User: How does this starting nanobody sit on its target, a halobacterial output domain-containing protein from unclassified Caldilineaceae?

Target: MPVADGNRQAAARQVLAERLSVVPDSLEFVSEQAVQWSDTSLGCPEPDKAYATVIVPGYRITFQHDGSQYEVHTADETGEDATYPPVSCEGG

Nanobody: QVQLQESGGGLVQAGGSLRLSCAASGSTSNLKLMGWYRQAPGKEREFVATITIDGRTYYADSVKGRFTISRDNAKNTVYLQMNSLKPEDTAVYYCAVSRDKYGIGDSGDGYWGQGTQVTVSS

Co-folded model of the target and the binder:
């Protein structure tokens, strides 16, 4: 049976789809890797922004679209009211 | 526009306590993140504590167990209770707030107070 998208993967897919202006189903899931982010930027720091320097458990989720791969970074919680919703940076 | 007013700093002996307050005024809707950073002379500004709008708290390792952050959403005010103070806690403490959940930037979605001096003597 194919692995069904969980709440985390669905949330990540939606974030990336909005960033790329594509329908979510056009994104092909590639991989999910557990990560310990070093601060609350989830590995997507913005210039001149201060973050809490605490370890945030989460995931790096990779999708493919039109021959390119894009990452979405998450915390463990990714639901509608999650403290740190999924974020994408650097090309996706 | 959000204006921040810190209070509660001062001189205290090691082992003592201080309570910092920071009241936000102006366009204060949706301040998702409030917190405190500090900067000692000759050092980089460092994270102390943050609290989310739903009450989750995060602390730097150096202050865990001694400092407690809290917020009053009705008053748009954030507090830092500092107990068991050490000379190493001497710094200017900056209140900061943000409409962004992840961090606190310059203008737009993030705002910084002017700082309040905390001096801990041995």
């Amino acid at each position: 049976m194919p692995v069904a998208d969980g709440n985390r993967q669905a949330a990540a897919r939606q974030v990336l789809a909005e960033r790329l202006s594509v329908v979510p189903d056009s994104l092909e899931f590639v991989s999910e890797q557990a990560v310990q982010w070093s601060d609350t930027s989830l590995g997507c720091p913005e210039p001149d922004k201060a973050y809490a320097t605490v370890i945030v458990p989460g995931y790096r989720i990779t999708f493919q679209h039109d021959g390119s791969q894009y990452e979405v970074h998450t915390a463990d919680e990714t639901g509608e009211d999650a403290t740190y919703p999924p974020v994408s940076c650097e090309g996706g | 526009q959000v204006q921040l007013q810190e209070s509660g700093g001062g001189l205290v002996q090691a082992g003592g306590s201080l309570r910092l307050s920071c009241a936000a005024s102006g366009s204060t809707s949706n301040l998702k993140l409030m917190g405190w950073y500090r900067q000692a002379p000759g050092k980089e500004r460092e994270f102390v504590a943050t609290i989310t709008i739903d009450g989750r708290t995060y602390y730097a390792d150096s202050v865990k167990g001694r400092f407690t952050i809290s917020r009053d959403n009705a008053k748009n005010t954030v507090y830092l209770q500092m107990n068991s103070l050490k000379p190493e806690d001497t710094a200017v403490y900056y209140c900061a707030v943000s409409r962004d959940k992840y961090g606190i930037g310059d203008s737009g979605d993030g705002y910084w107070g002017q700082g309040t001096q905390v001096t801990v003597s041995s």

Advisor: Structures and binding changes here are a model's predictions, not measurements. Numbering is sequential along each chain.

The binder grips mostly loops. In CDR3, Asp100 forms a salt bridge with target Lys49, Ile104 pairs backbones with target Ala50, and Tyr102 nestles against target Tyr84, Pro85 and Val87. In CDR2, Tyr58 rests on target Val54 and Tyr84. Framework Tyr37, Phe47 and Trp112 together cover target Ala50, Ala52 and Val54.

User: What does valine in place of the binder's Gly103 do?

Advisor: It is predicted to be very harmful, and no reliable pose emerges. This CDR3 glycine only grazes target Lys49, Ala50 and Tyr51, so a branched side chain may crowd them or strain the loop. The starting design remains the incumbent, the best so far.

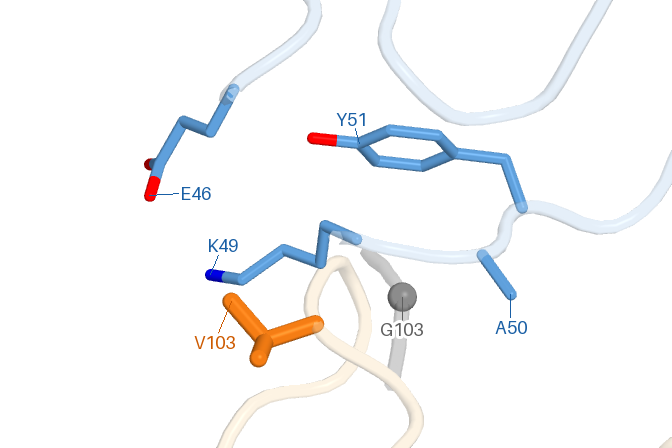
Valine in place of Gly103, overlaid on the earlier pose near target Lys49, Ala50 and Tyr51, with old side chains gray, new ones orange and target residues blue. Only one of the repeated predictions is pictured each time, with dashes for its possible hydrogen bonds; the text follows the consensus of the predictions, so the two can differ.

User: What about arginine in place of Gly55, serine in place of Gly105 and tyrosine in place of Asp106?

Advisor: That design ranks better and becomes the incumbent. Asp106 sits near target Asp48, like charge against like. Tyrosine removes that repulsion, lies against target Asp48, Lys49 and Ala50, and makes a backbone hydrogen bond with Asp48. Position 105 brushes target Asp48 and Lys49 either way, and position 55 in CDR2 has no consistent contact. Tyrosine offers a plausible explanation, but the mutations share the credit.

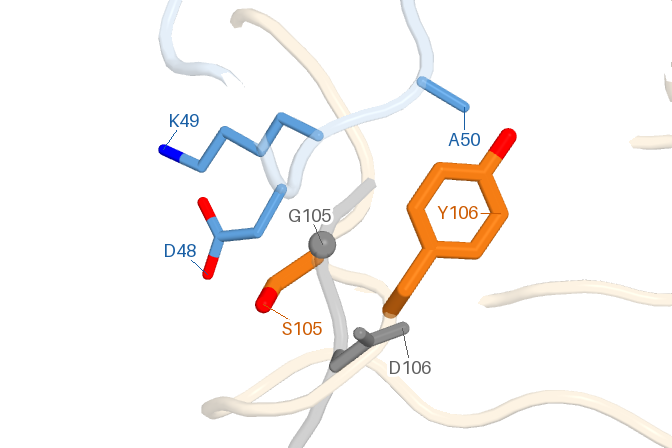
Tyrosine in place of Asp106 and serine in place of Gly105, beside target Asp48, Lys49 and Ala50.

User: Tryptophan in place of Tyr102, with alanine in place of Ser105?

Advisor: The predicted effect is strongly negative, with no dependable pose. Besides its packing, Tyr102 hydrogen-bonds to target Thr40 and the backbone of target Pro85. A larger ring might not fit, though the lost serine hydroxyl could also matter.

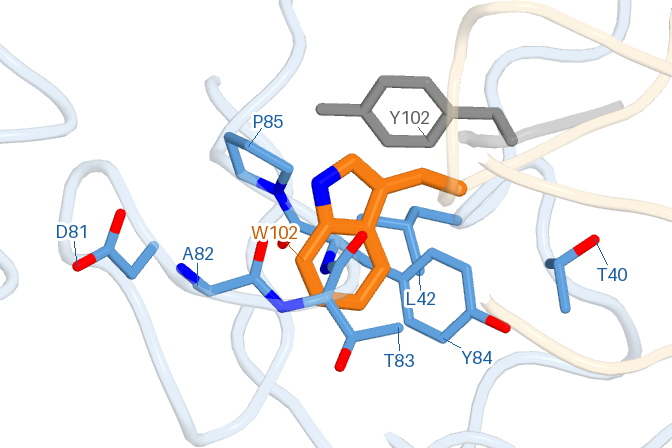
Tryptophan in place of Tyr102, overlaid near target Thr40, Tyr84 and Pro85.

User: How does isoleucine in place of Lys101 fare?

Advisor: It is predicted to improve binding and is carried forward. The CDR3 lysine touches target Pro85 and hydrogen-bonds to the backbone of target Ala82; isoleucine instead leans on target Tyr84. Nonpolar contact with that ring seems worth more than the lost bond.

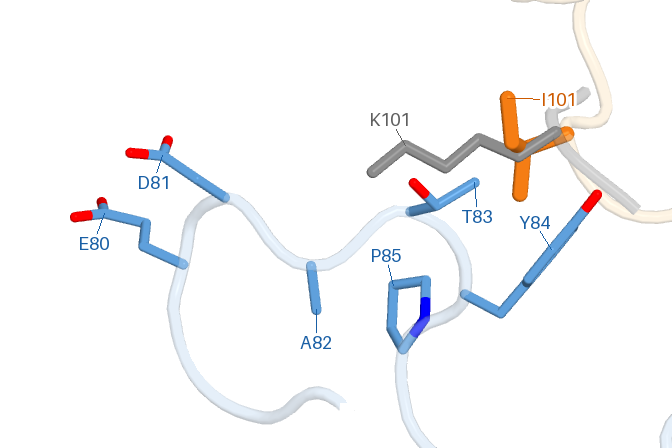
Isoleucine in place of Lys101, near target Ala82, Tyr84 and Pro85.

User: And leucine in place of Thr50, with glycine in place of Ser105?

Advisor: This design ranks far worse, and its placement is uncertain. Thr50 in CDR2 just skims target Ala52. Leucine may be too bulky, or glycine may loosen CDR3; such light contacts cannot settle it.

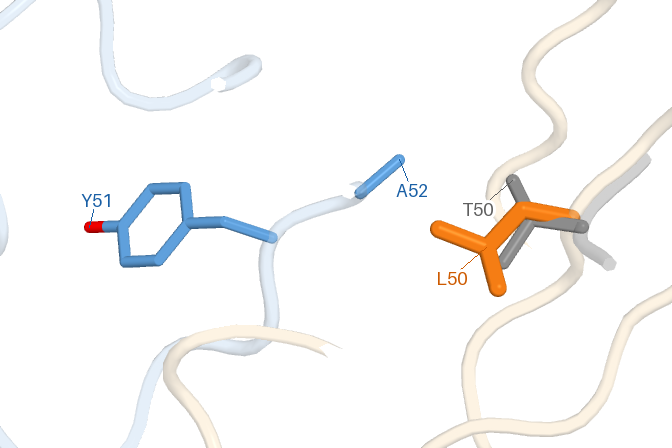
Leucine in place of Thr50, beside target Tyr51 and Ala52.

User: Glycine in place of both Asp54 and Ser105?

Advisor: The pair is predicted to impair binding severely, leaving no trustworthy pose. Asp54 in CDR2 hardly reaches target Asp81, and Ser105 is also peripheral, so lost contacts explain little.

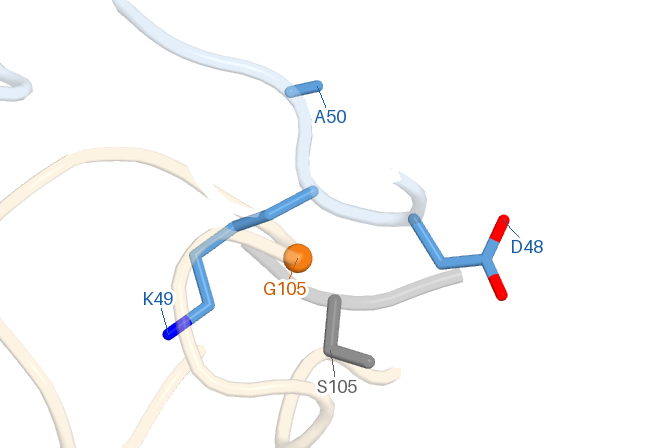
Glycine in place of Ser105, overlaid near target Asp48, Lys49 and Ala50.

User: What about lysine in place of Ile101, glycine in place of Ser105 and aspartate in place of Tyr106?

Advisor: It ranks much worse, though a pose survives. This restores the starting CDR3. Position 101 trades target Tyr84 for Pro85, position 105 keeps its faint contacts, and aspartate replaces tyrosine's packing and backbone bond with a negative charge beside target Asp48. Arg55 alone evidently cannot sustain the gains.

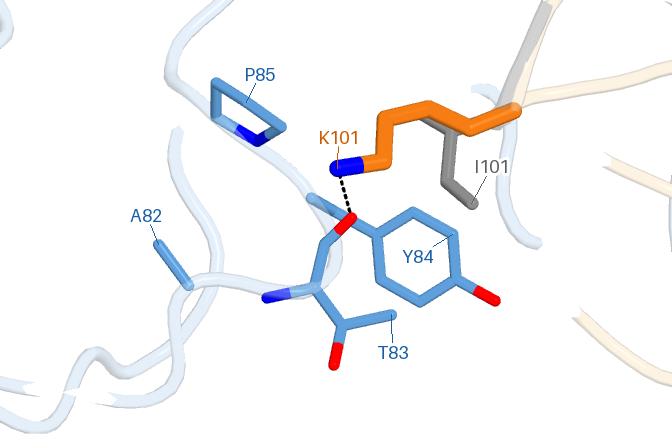
Lysine in place of Ile101, near target Tyr84 and Pro85.

User: Leucine in place of Tyr58, tryptophan in place of Ile101 and glycine in place of Ser105?

Advisor: Together they are predicted to be highly harmful, and the model cannot place the binder reliably. Tyr58 and Ile101 both touch target Tyr84, so reshaping them could spoil that patch, but blame cannot be divided among the mutations.

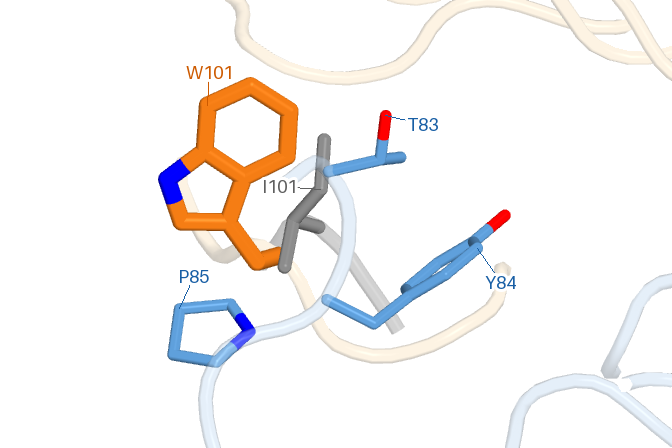
Tryptophan in place of Ile101, overlaid near target Thr83, Tyr84 and Pro85.

User: Asparagine in place of Thr52, with aspartate in place of Tyr58?

Advisor: The predicted effect is sharply negative, without a credible pose. Thr52 in CDR2 only brushes target Thr83. Putting a short, charged side chain against target Val54 and Tyr84 looks costlier, although neither mutation is isolated.

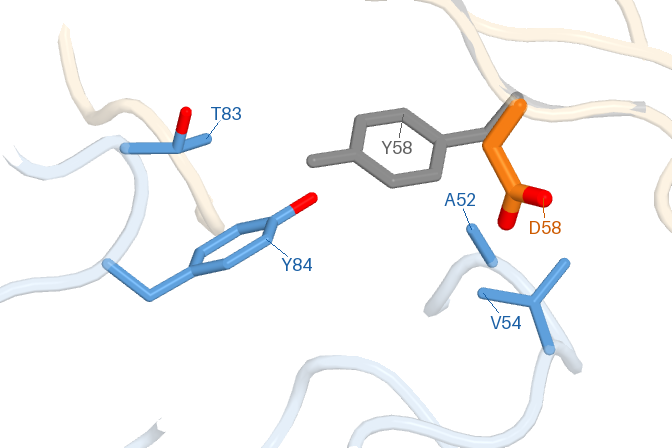
Aspartate in place of Tyr58, overlaid near target Val54 and Tyr84.

User: What does histidine in place of Tyr58 do?

Advisor: It is predicted to impair binding greatly, and the pose becomes unreliable. A smaller, more polar ring probably covers target Val54 and Tyr84 too poorly.

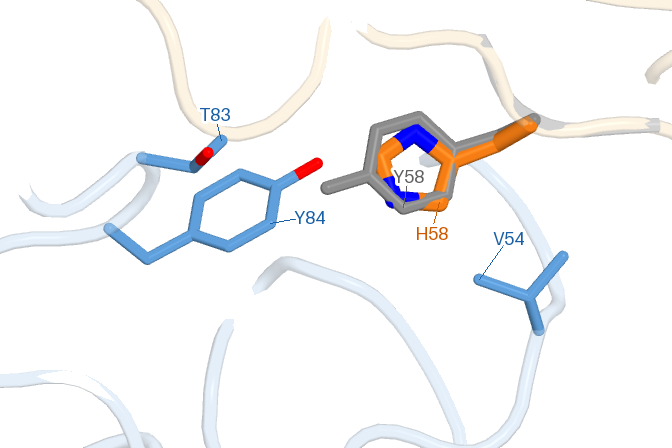
Histidine in place of Tyr58, overlaid near target Val54, Thr83 and Tyr84.

User: Alanine in place of Ser105, with threonine in place of Ser107?

Advisor: The design ranks far worse, with no settled pose. Both CDR3 serines lightly touch target Asp48, which hardly explains so large a loss. They may help shape the loop.

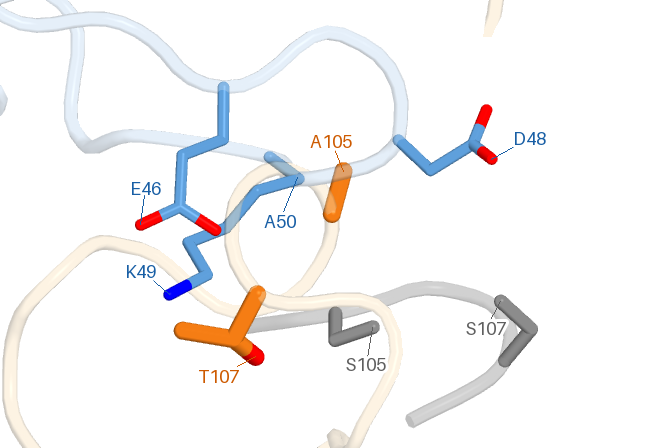
Alanine in place of Ser105 and threonine in place of Ser107, overlaid near target Asp48 and Lys49.

User: And glycine in place of Asp54 alone?

Advisor: That is predicted to be harmless, ranking about level with the incumbent, which stays. The faint contact with target Asp81 disappears and seems dispensable. Suspicion for the earlier double-glycine result thus falls on position 105.

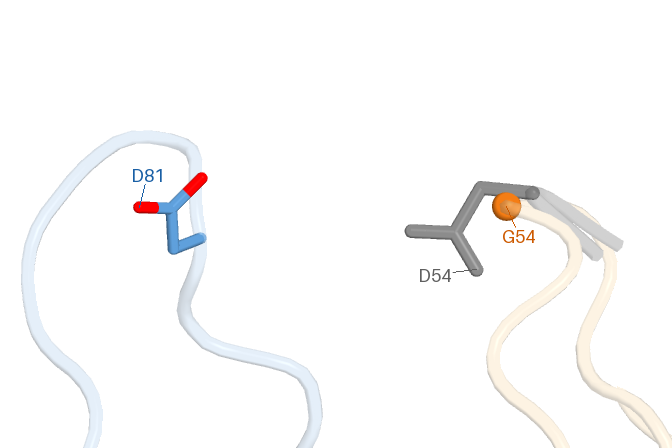
Glycine in place of Asp54, near target Asp81.

User: Then what about just glycine in place of Ser105?

Advisor: The predicted effect is heavily negative, and no convincing pose remains. This mutation could therefore account for the other lost poses involving it. Serine scarcely meets target Asp48 and Lys49, so it may instead steady the loop. Designs with Gly105 and Asp106 do keep a pose, suggesting the need depends on neighbouring residues.

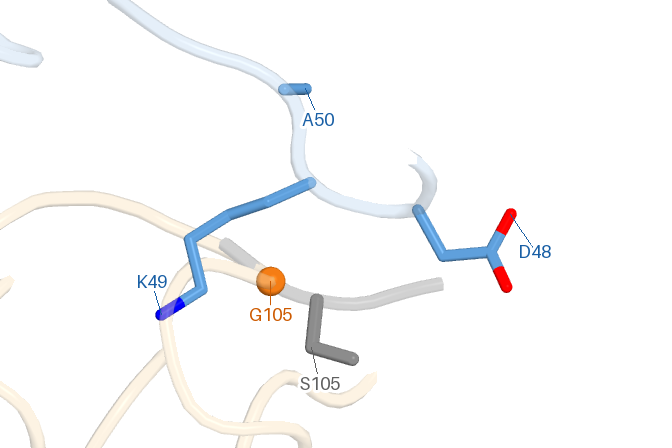
Glycine in place of Ser105, overlaid beside target Asp48, Lys49 and Ala50.

User: Tryptophan in place of Tyr102 by itself?

Advisor: It is predicted to be very harmful, leaving the placement uncertain even with Ser105 intact. Tyrosine's fit among target Thr40, Tyr84, Pro85 and Val87 appears specific: tryptophan is wider and lacks its hydroxyl.

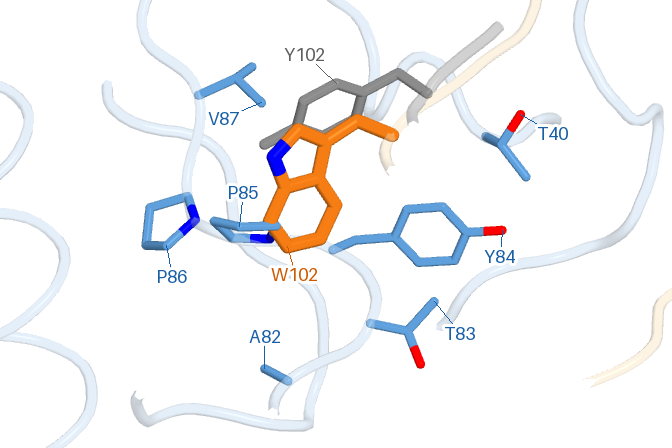
Tryptophan in place of Tyr102, overlaid among target Thr40, Tyr84, Pro85 and Val87.

User: Lysine in place of Arg56, with tryptophan in place of Tyr58?

Advisor: This is predicted to be helpful and becomes the incumbent. In CDR2, lysine still rests on target Thr83 but loses arginine's hydrogen bond to it and salt bridge with target Glu77. Tryptophan keeps target Val54, extends over Thr40, Ala52 and Val56, and now hydrogen-bonds to Tyr84. Broader coverage may outweigh the polar losses, though neither mutation is tested alone.

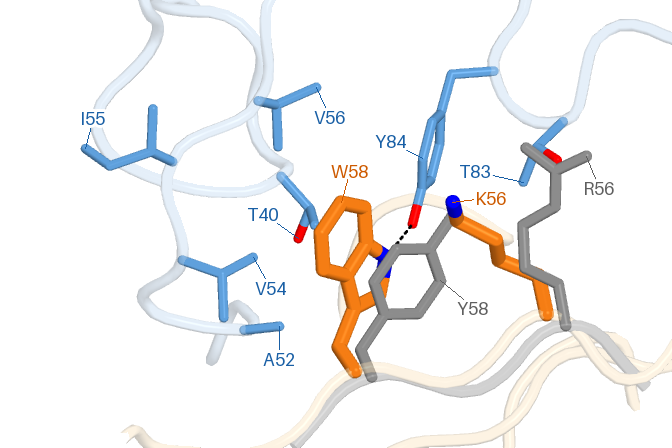
Tryptophan in place of Tyr58 and lysine in place of Arg56, near target Thr40, Ala52, Val54, Val56, Thr83 and Tyr84.

User: And histidine in place of Trp58?

Advisor: It ranks much worse, so tryptophan stays. Histidine holds no lasting target contact, the binder shifts, and its Tyr37 loses a hydrogen bond to the backbone of target Tyr51. A large ring at 58 apparently helps anchor the whole pose.

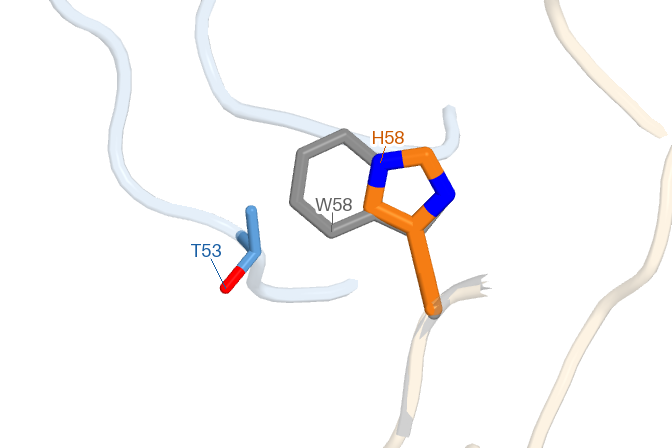
Histidine in place of Trp58 near target Thr53, with the old binder laid onto the new pose.

User: Which design is best overall?

Advisor: The one carrying Arg55, Lys56, Trp58, Ile101, Ser105 and Tyr106. It ranks far better than the start, with a confidently predicted interface.

Final nanobody: QVQLQESGGGLVQAGGSLRLSCAASGSTSNLKLMGWYRQAPGKEREFVATITIDRKTWYADSVKGRFTISRDNAKNTVYLQMNSLKPEDTAVYYCAVSRDIYGISYSGDGYWGQGTQVTVSS

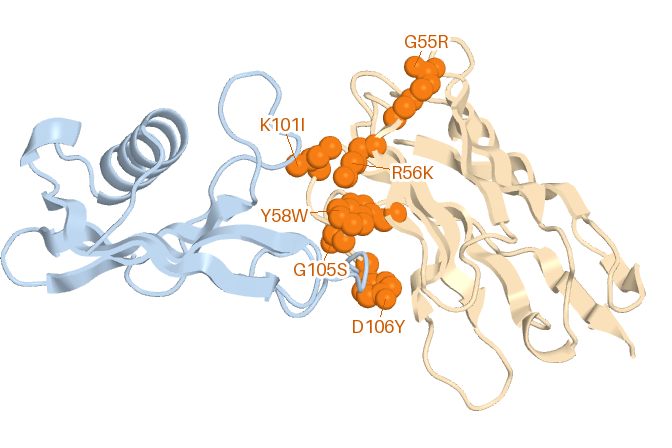
The final complex, with the target pale blue, the binder pale orange and side chains differing from the start as orange spheres.

User: What does this target want from a binder?

Advisor: The predictions favor a large aromatic at binder position 58 over target Val54, and nonpolar isoleucine at 101 and tyrosine at 102 around target Tyr84. Along the target loop from Asp48 to Ala50, they favor glycine at 103 and serine at 105 beside tyrosine at 106. The binder's Asp100 salt bridge, Ile104 backbone bond and framework aromatics persist but are untested, while Ser107 hydrogen-bonds to target Asp48 in the final model.

They disfavor histidine at 58, tryptophan at 102, valine at 103 and glycine at 105 beside Tyr106. Other small side chains at 58 and a negative charge at 106 also look unfavorable, though that evidence comes from combined mutations.